Mutating a helical minibinder against an RloB domain-containing protein

The target is an RloB domain-containing protein from Erysipelotrichales.

Target sequence, possibly a single domain: MVKRVGQKKRGNPSRKTKKIILMGTEGSNQTERKYFSSFNQLQNEYRILFSKGNNTDPVGVVNDLLKGAKKEELDLKHGDALACFIDVDFKSGREKELKEAIKLAKKKNVDLYLSNPCFEIWYLLHFRYSTKSYCSNDEVIKELSAYIQDYSKSKDVFELIIGKLETAFKNAKKLEDYHFENGTLDAIKKIPSTEVYKIVDKIIQNKSD

Starting binder sequence: ERDRRRDDRREDDEAFLRFRRIVIRYLRRKLAKKGLSPELIEILLELINRLTREIERLEERERRRR

A model of the two together, with the target as the first chain:
Amino acid sequence: MVKRVGQKKRGNPSRKTKKIILMGTEGSNQTERKYFSSFNQLQNEYRILFSKGNNTDPVGVVNDLLKGAKKEELDLKHGDALACFIDVDFKSGREKELKEAIKLAKKKNVDLYLSNPCFEIWYLLHFRYSTKSYCSNDEVIKELSAYIQDYSKSKDVFELIIGKLETAFKNAKKLEDYHFENGTLDAIKKIPSTEVYKIVDKIIQNKSD
Amino acid sequence: ERDRRRDDRREDDEAFLRFRRIVIRYLRRKLAKKGLSPELIEILLELINRLTREIERLEERERRRR
């Protein structure tokens, strides 16, 4: 019987291997996957992969990531990472699910990146700074459509926004400072907000030779 | 002992260098594709040159601050 060679433990001492960031997103949202995948060709530190599953609940997404981490034999102590991207949604009962997912992620060393109300806040911050209290994903997308024609959850936006990455970083940090100055410390209550800039900065950070 | 605010500013300046470098890598890969109009090629080259000069200025300032 032939053993699968791909089951070898990572960290083969004769070769340098890329660190893995295994990413989990809610449902089958394609825009996020297309965006992050574009960085695979632009840096050599990380290999960005995505967990399997179509879960839309936050705990389910974290659990899918944990299954993927075991299957891929990730080593978090040696630079591999688990990143989970969750939209803060104001539906009844979601706050409890978010709090459960936050606790599970912390316990299992999953890096959770919240965006409030949704991931598209990260895209919008490439074009403008805003402290508007968006009530829904649709409201954010309506404003985003002034800058990205025919935006949809399947759109590959990378080319349209990559040149504004520094602006997005400045705006995201300014927005975090705004919430700190207003005494809003609970991530679920920061409206609008996004933590996506933190993982983008990590991806492009050059700490190796 | 280092000032924490000074460390945060230095970290931000280093992040801005990384953001500009990743944009340059993207522009170079775009230039390598076939079928680009001469006008687009000139725009991309000008952007790369401008970003390269910005990086050089920031790196020189960082050397002087140290």

Every structure and change in binding described here is predicted by computation, not measured.

Problem 1. What happens on mutating isoleucine 43 to phenylalanine in the binder's second helix?

Solution. The variant ranks worse, so the starting design remains the incumbent. Ile43 has no steady contact with the target, and the variant cannot be placed with confidence, leaving the cause uncertain.

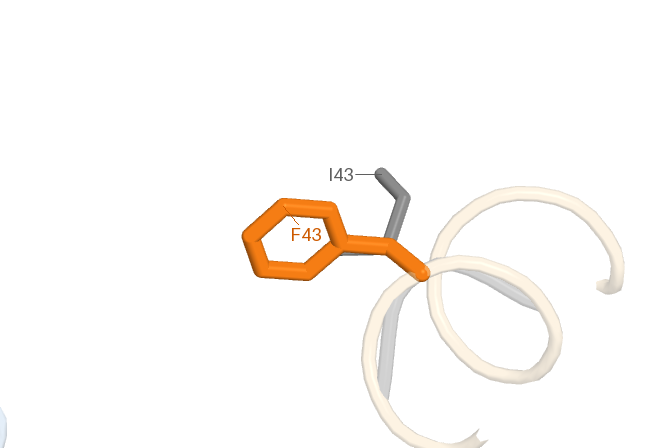
Isoleucine 43 to phenylalanine, overlaid on the earlier pose, with the old side chain gray and the new one orange; target residues, blue in close-ups, are too distant to appear. The close-ups each come from a single predicted structure, whose polar contacts are dashed; the text follows the consensus of the predictions, so the two can differ.

Problem 2. How does alanine 15 to lysine, in the binder's first helix, fare?

Solution. It is predicted to bind more tightly and becomes the incumbent. Alanine makes no lasting contact, whereas the long, positive lysine forms a salt bridge with target Asp201, the likely source of the gain. The pose also shifts. Binder Phe19 gains contact with target Leu42 and Ile162, binder Arg18 leaves target Asp201, Ile204 and Gln205, and binder Asp13 approaches the like charge of target Glu166.

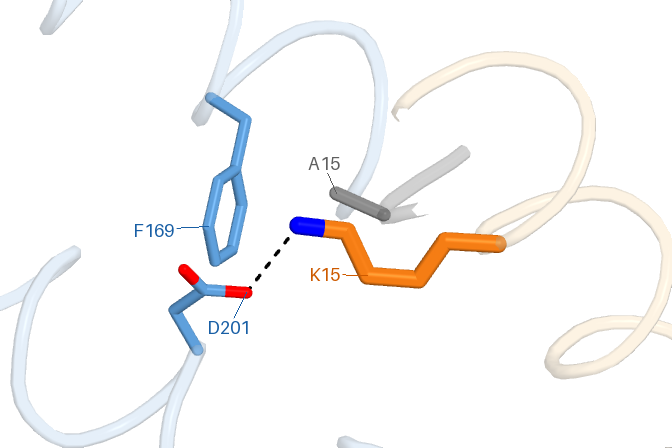
Alanine 15 to lysine, with target Phe169 and Asp201.

Problem 3. What if that charge is reversed, by lysine 15 to aspartate?

Solution. Computed binding goes down, and Lys15 stays. The bridge to target Asp201 gives way to one with target Lys173, in a different pose. A negative side chain probably suits the neighbourhood of Asp201 less well.

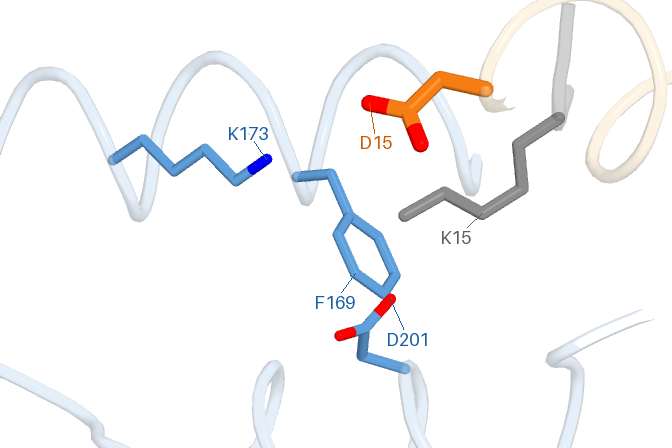
Lysine 15 to aspartate, with target Phe169, Lys173 and Asp201.

Problem 4. What follows from phenylalanine 16 to tyrosine in the first helix?

Solution. The variant ranks far worse and is dropped. Phe16 lies against target Leu165, Glu166, Phe169 and Ile204, but tyrosine loses Leu165 and Ile204. Its hydroxyl is presumably costly to bury among these nonpolar side chains.

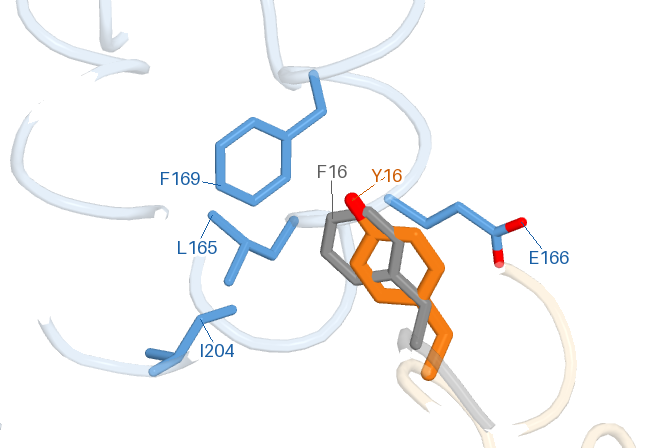
Phenylalanine 16 to tyrosine, with target Leu165, Glu166, Phe169 and Ile204.

Problem 5. How does leucine 44 to tyrosine, in the second helix, compare?

Solution. It comes out ahead in the prediction and is kept. Leucine only grazes target Glu159, while tyrosine rests against it and forms a hydrogen bond. Here a hydroxyl has a polar partner, which plausibly explains the gain. Binder Lys15 also picks up contact with target Ile204.

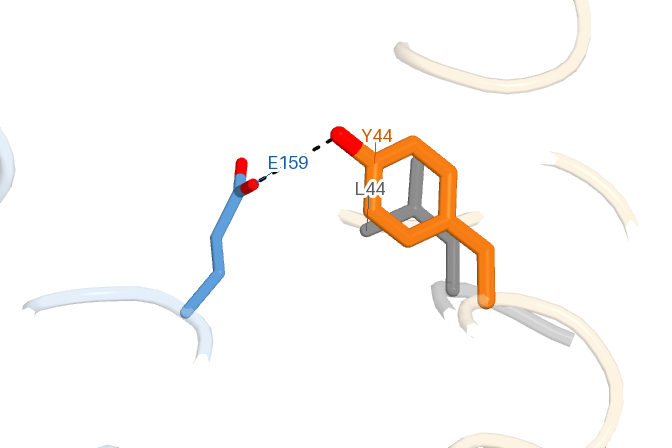
Leucine 44 to tyrosine, with target Glu159.

Problem 6. What does arginine 25 to lysine do in the first helix?

Solution. Computed binding is about the same, and the incumbent stands. Arginine merely brushes target Asp209 and lysine finds no steady partner, so little seems to be at stake.

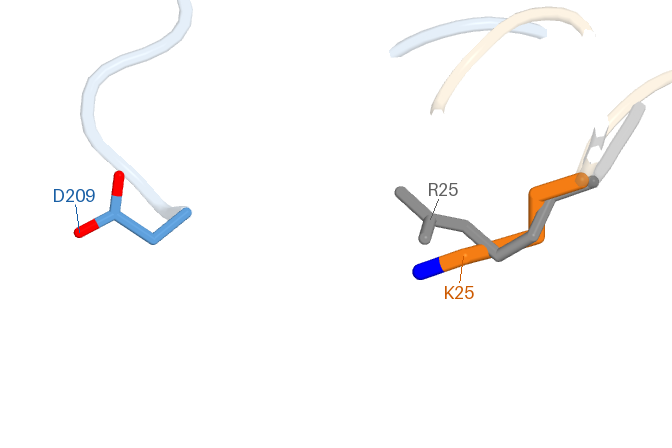
Arginine 25 to lysine, with target Asp209.

Problem 7. How does isoleucine 22 to phenylalanine, also in the first helix, rank?

Solution. It ranks far worse, and Ile22 stays. Isoleucine touches target Leu42, while the ring also reaches target Phe39, Ile162 and Ile204. The added contacts do not explain the loss, though the ring may be too bulky here.

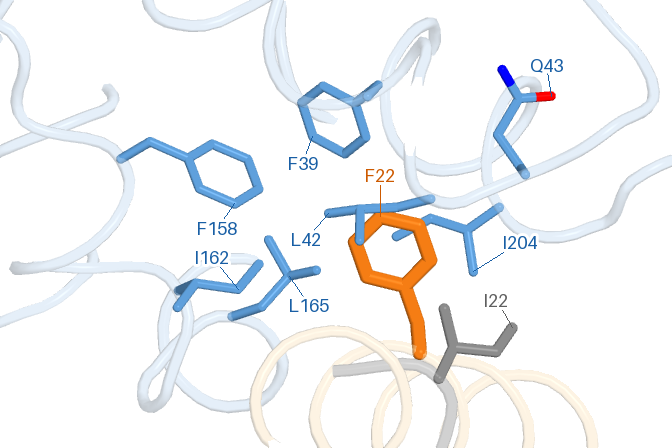
Isoleucine 22 to phenylalanine, with target residues including Phe39, Leu42, Ile162 and Ile204.

Problem 8. What comes of pairing arginine 20 to phenylalanine with leucine 27 to phenylalanine in the first helix?

Solution. The pair is predicted to improve binding, and both mutations join the incumbent. Position 20 trades a salt bridge with target Glu166 for packing against Leu165 and Glu166. Position 27, previously unengaged, meets target Phe158 and Glu159. Binder Ile43 now reaches target Leu160, and binder Leu47 reaches target Glu159 and Ile162. In exchange, binder Val23 loses target Ile162, and binder Tyr26 loses target Phe158 and a hydrogen bond to Glu159. Broader packing probably outweighs these losses, but neither mutation can be credited alone.

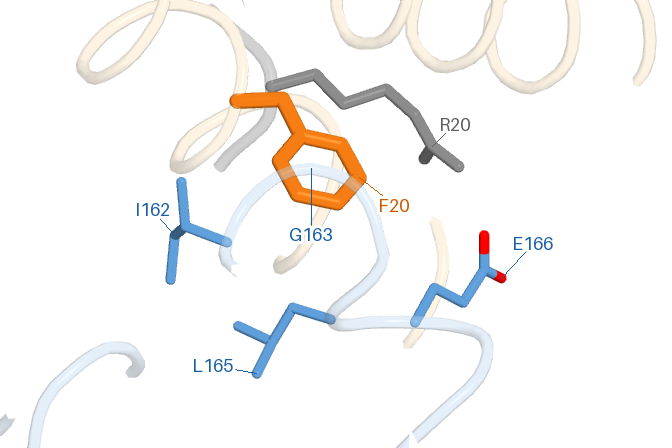
Arginine 20 to phenylalanine, with target Ile162, Gly163, Leu165 and Glu166.

Problem 9. What about isoleucine 22 to asparagine with tyrosine 26 to leucine, both in the first helix?

Solution. This variant is predicted to bind more weakly and is set aside. Asn22 replaces packing against target Leu42 with a hydrogen bond to its backbone, while Leu26 keeps the contacts with target Gln41 and Leu42. Binder Phe27, Ile43 and Leu47 lose target Phe158, Leu160 and Ile162, respectively. Gains elsewhere, including a salt bridge from binder Lys30 to target Glu159, apparently fail to compensate. This trial cannot separate the two mutations.

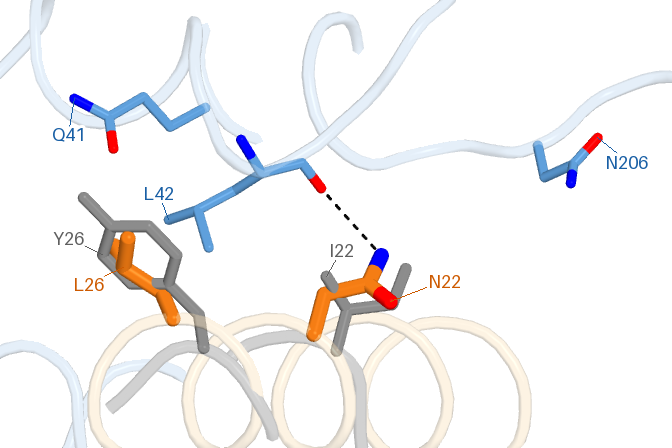
Tyrosine 26 to leucine and isoleucine 22 to asparagine, with target Gln41, Leu42 and Asn206.

Problem 10. How does arginine 21 to glutamine, in the first helix, fare?

Solution. It ranks about level with the incumbent, which stays. Neither side chain engages the target, and a lost contact between binder Leu51 and target Gly163 has no evident cost.

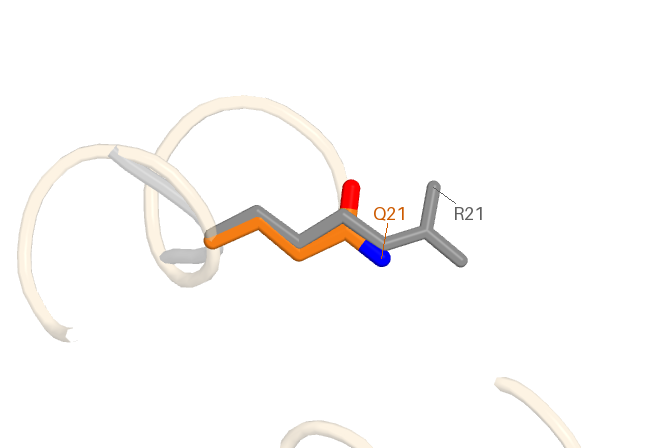
Arginine 21 to glutamine, with no target residue near enough to draw.

Problem 11. What is the effect of phenylalanine 19 to threonine in the first helix?

Solution. Computed binding goes down sharply, so Phe19 stays. Its ring nestles among target Phe39, Leu42, Ile162, Leu165 and Ile204, whereas the small, polar threonine scarcely reaches Ile204. Binder Val23 regains target Ile162, but much of this hydrophobic patch is probably left uncovered.

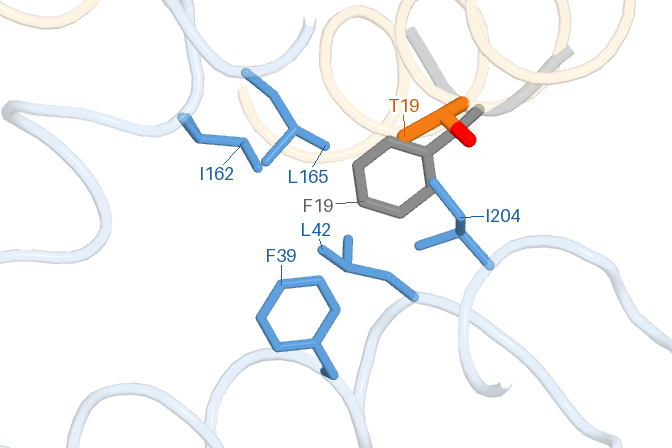
Phenylalanine 19 to threonine, with target Phe39, Leu42, Ile162, Leu165 and Ile204.

Problem 12. And phenylalanine 19 to valine?

Solution. It too comes out far behind in the prediction and is discarded. Valine holds only target Ile204, which binder Phe16 now loses. Since valine is nonpolar and about the size of threonine, the missing ring seems to matter more than polarity.

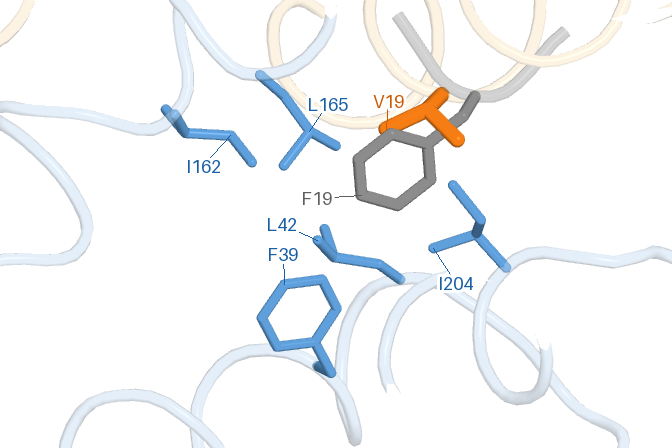
Phenylalanine 19 to valine, with target Phe39, Leu42, Ile162, Leu165 and Ile204.

Problem 13. What if arginine 5 to alanine, early in the first helix, accompanies phenylalanine 19 to valine?

Solution. The pair ranks far worse, leaving the incumbent in place. Position 5 has no steady target contact in either form, and Val19 again reaches only target Ile204. The preceding trial suggests that valine alone accounts for the loss.

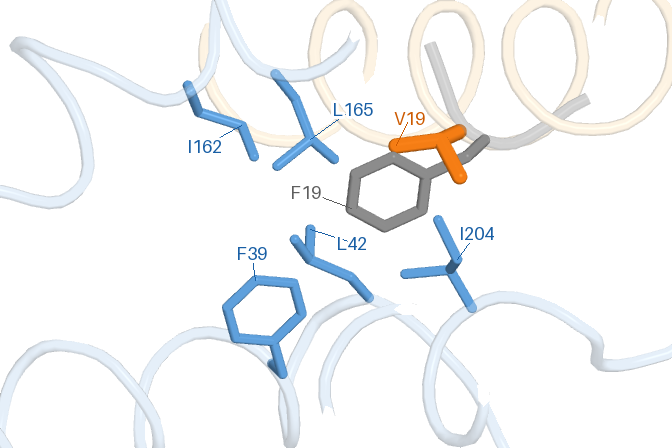
Phenylalanine 19 to valine in the double mutant, with target Phe39, Leu42, Ile162, Leu165 and Ile204.

Problem 14. How does phenylalanine 19 to leucine fare alongside arginine 57 to glutamine in the second helix?

Solution. The combination is predicted to impair binding greatly, and neither mutation is kept. Even leucine retains only target Ile204, which binder Phe16 again loses, while Gln57 gives up a salt bridge with target Glu166. Earlier trials point to position 19, though the lost bridge may contribute.

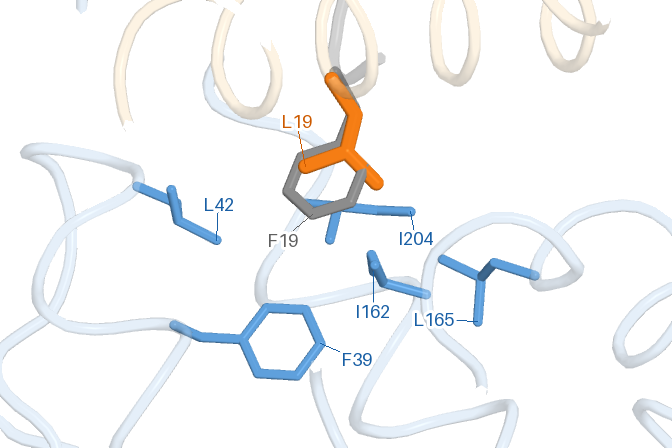
Phenylalanine 19 to leucine, with target Phe39, Leu42, Ile162, Leu165 and Ile204.

Problem 15. What does isoleucine 22 to phenylalanine do now that the binder carries Phe20 and Phe27?

Solution. Once more it ranks far worse and is dropped. The ring keeps target Leu42 and adds Gln43, but binder Phe19, Phe27 and Ile43 lose target Leu42, Phe158 and Leu160, respectively. Bulk here seems to disturb the surrounding fit, despite a new hydrogen bond from binder Arg50 to the backbone of target Glu159.

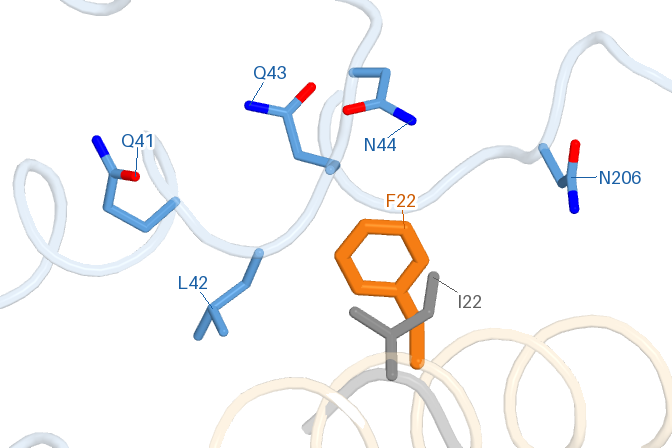
Isoleucine 22 to phenylalanine, with target Gln41, Leu42, Gln43, Asn44 and Asn206.

Problem 16. What results from aspartate 12 to methionine in the first helix?

Solution. Predicted binding hardly changes, and Asp12 stays. A salt bridge with target Lys173 becomes glancing contact with target Phe169, Lys173 and Asp201, and binder Lys15 gains target Gln205. Either the bridge is worth little or these contacts offset it.

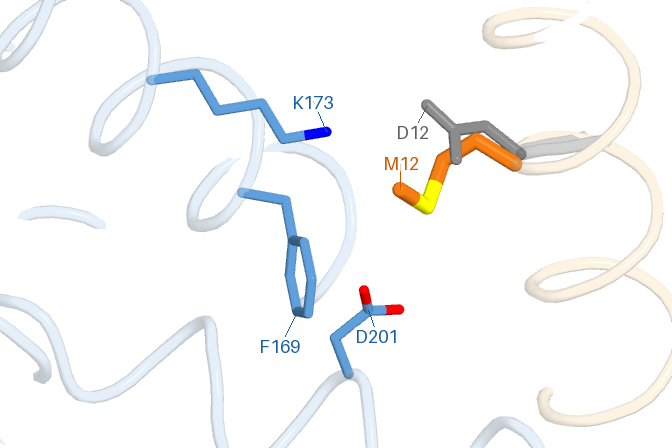
Aspartate 12 to methionine, with target Phe169, Lys173 and Asp201.

Problem 17. How does glutamate 14 to histidine, in the same helix, compare?

Solution. The prediction is roughly a tie, so the incumbent remains. Neither residue has a steady target partner, which probably explains the indifference.

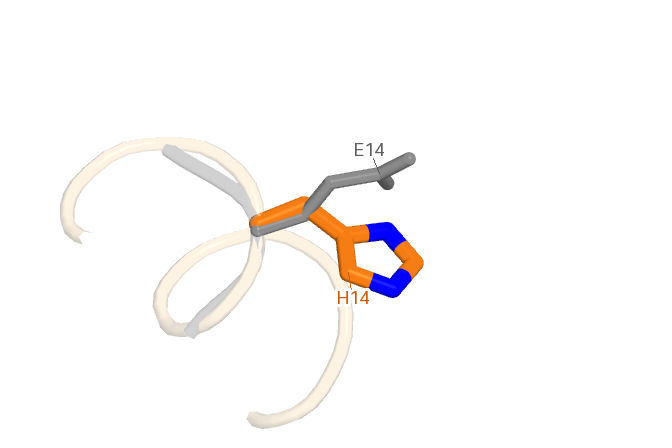
Glutamate 14 to histidine, with no target residue near enough to draw.

Problem 18. What happens when aspartate 12 to methionine is combined with tyrosine 26 to leucine?

Solution. Computed binding goes down, and the pair is not adopted. Met12 exchanges the bridge to target Lys173 for contact with Phe169, Leu26 still touches target Gln41 and Leu42, and binder Leu47 loses target Glu159. Because Met12 alone is about neutral, Leu26 is the likelier cause, although its own contacts do not show why.

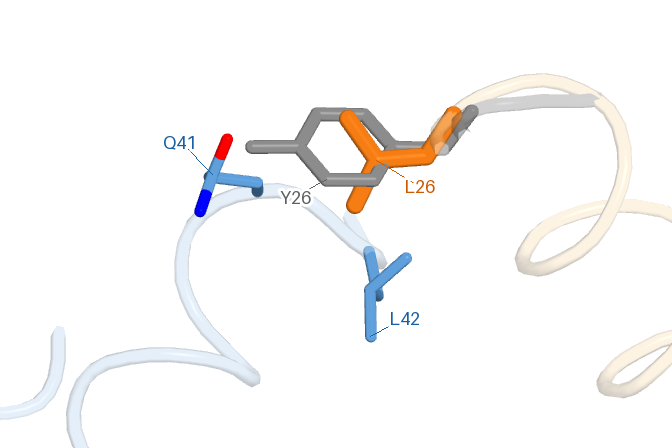
Tyrosine 26 to leucine, with target Gln41 and Leu42.

The best design is the incumbent from trial 8, carrying alanine 15 to lysine, arginine 20 to phenylalanine, leucine 27 to phenylalanine and leucine 44 to tyrosine. It ranks far better than the start, and its interface is predicted with confidence.

Final binder sequence: ERDRRRDDRREDDEKFLRFFRIVIRYFRRKLAKKGLSPELIEIYLELINRLTREIERLEERERRRR

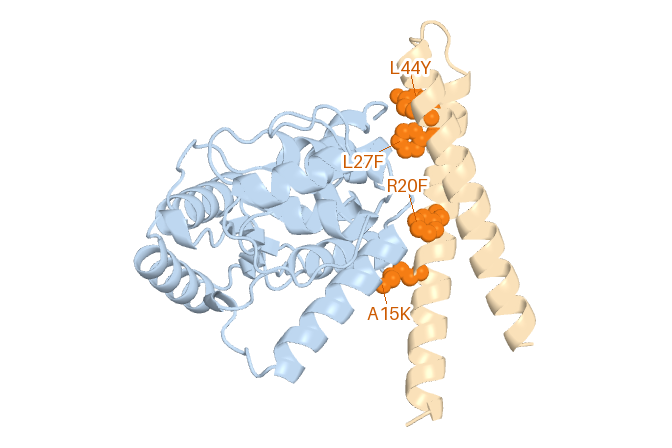
The final complex, with the target pale blue, the binder pale orange and side chains that differ from the start as orange spheres.

The predictions favor a binder built around phenylalanines at positions 16 and 19, which together cover target Phe39, Leu42, Ile162, Leu165, Phe169 and Ile204. Phenylalanines at binder positions 20 and 27, tested only as a pair, extend the packing. Around this core, the predictions favor lysine at 15 for target Asp201, tyrosine at 44 for target Glu159, and isoleucine at 22 and probably tyrosine at 26 beside target Leu42. Binder positions 12, 14, 21 and 25 tolerate the single mutations tried. The changes to avoid in the binder are a smaller side chain at 19, a hydroxyl on the ring at 16, a bulky ring at 22, a negative charge at 15 and, less certainly, phenylalanine at 43.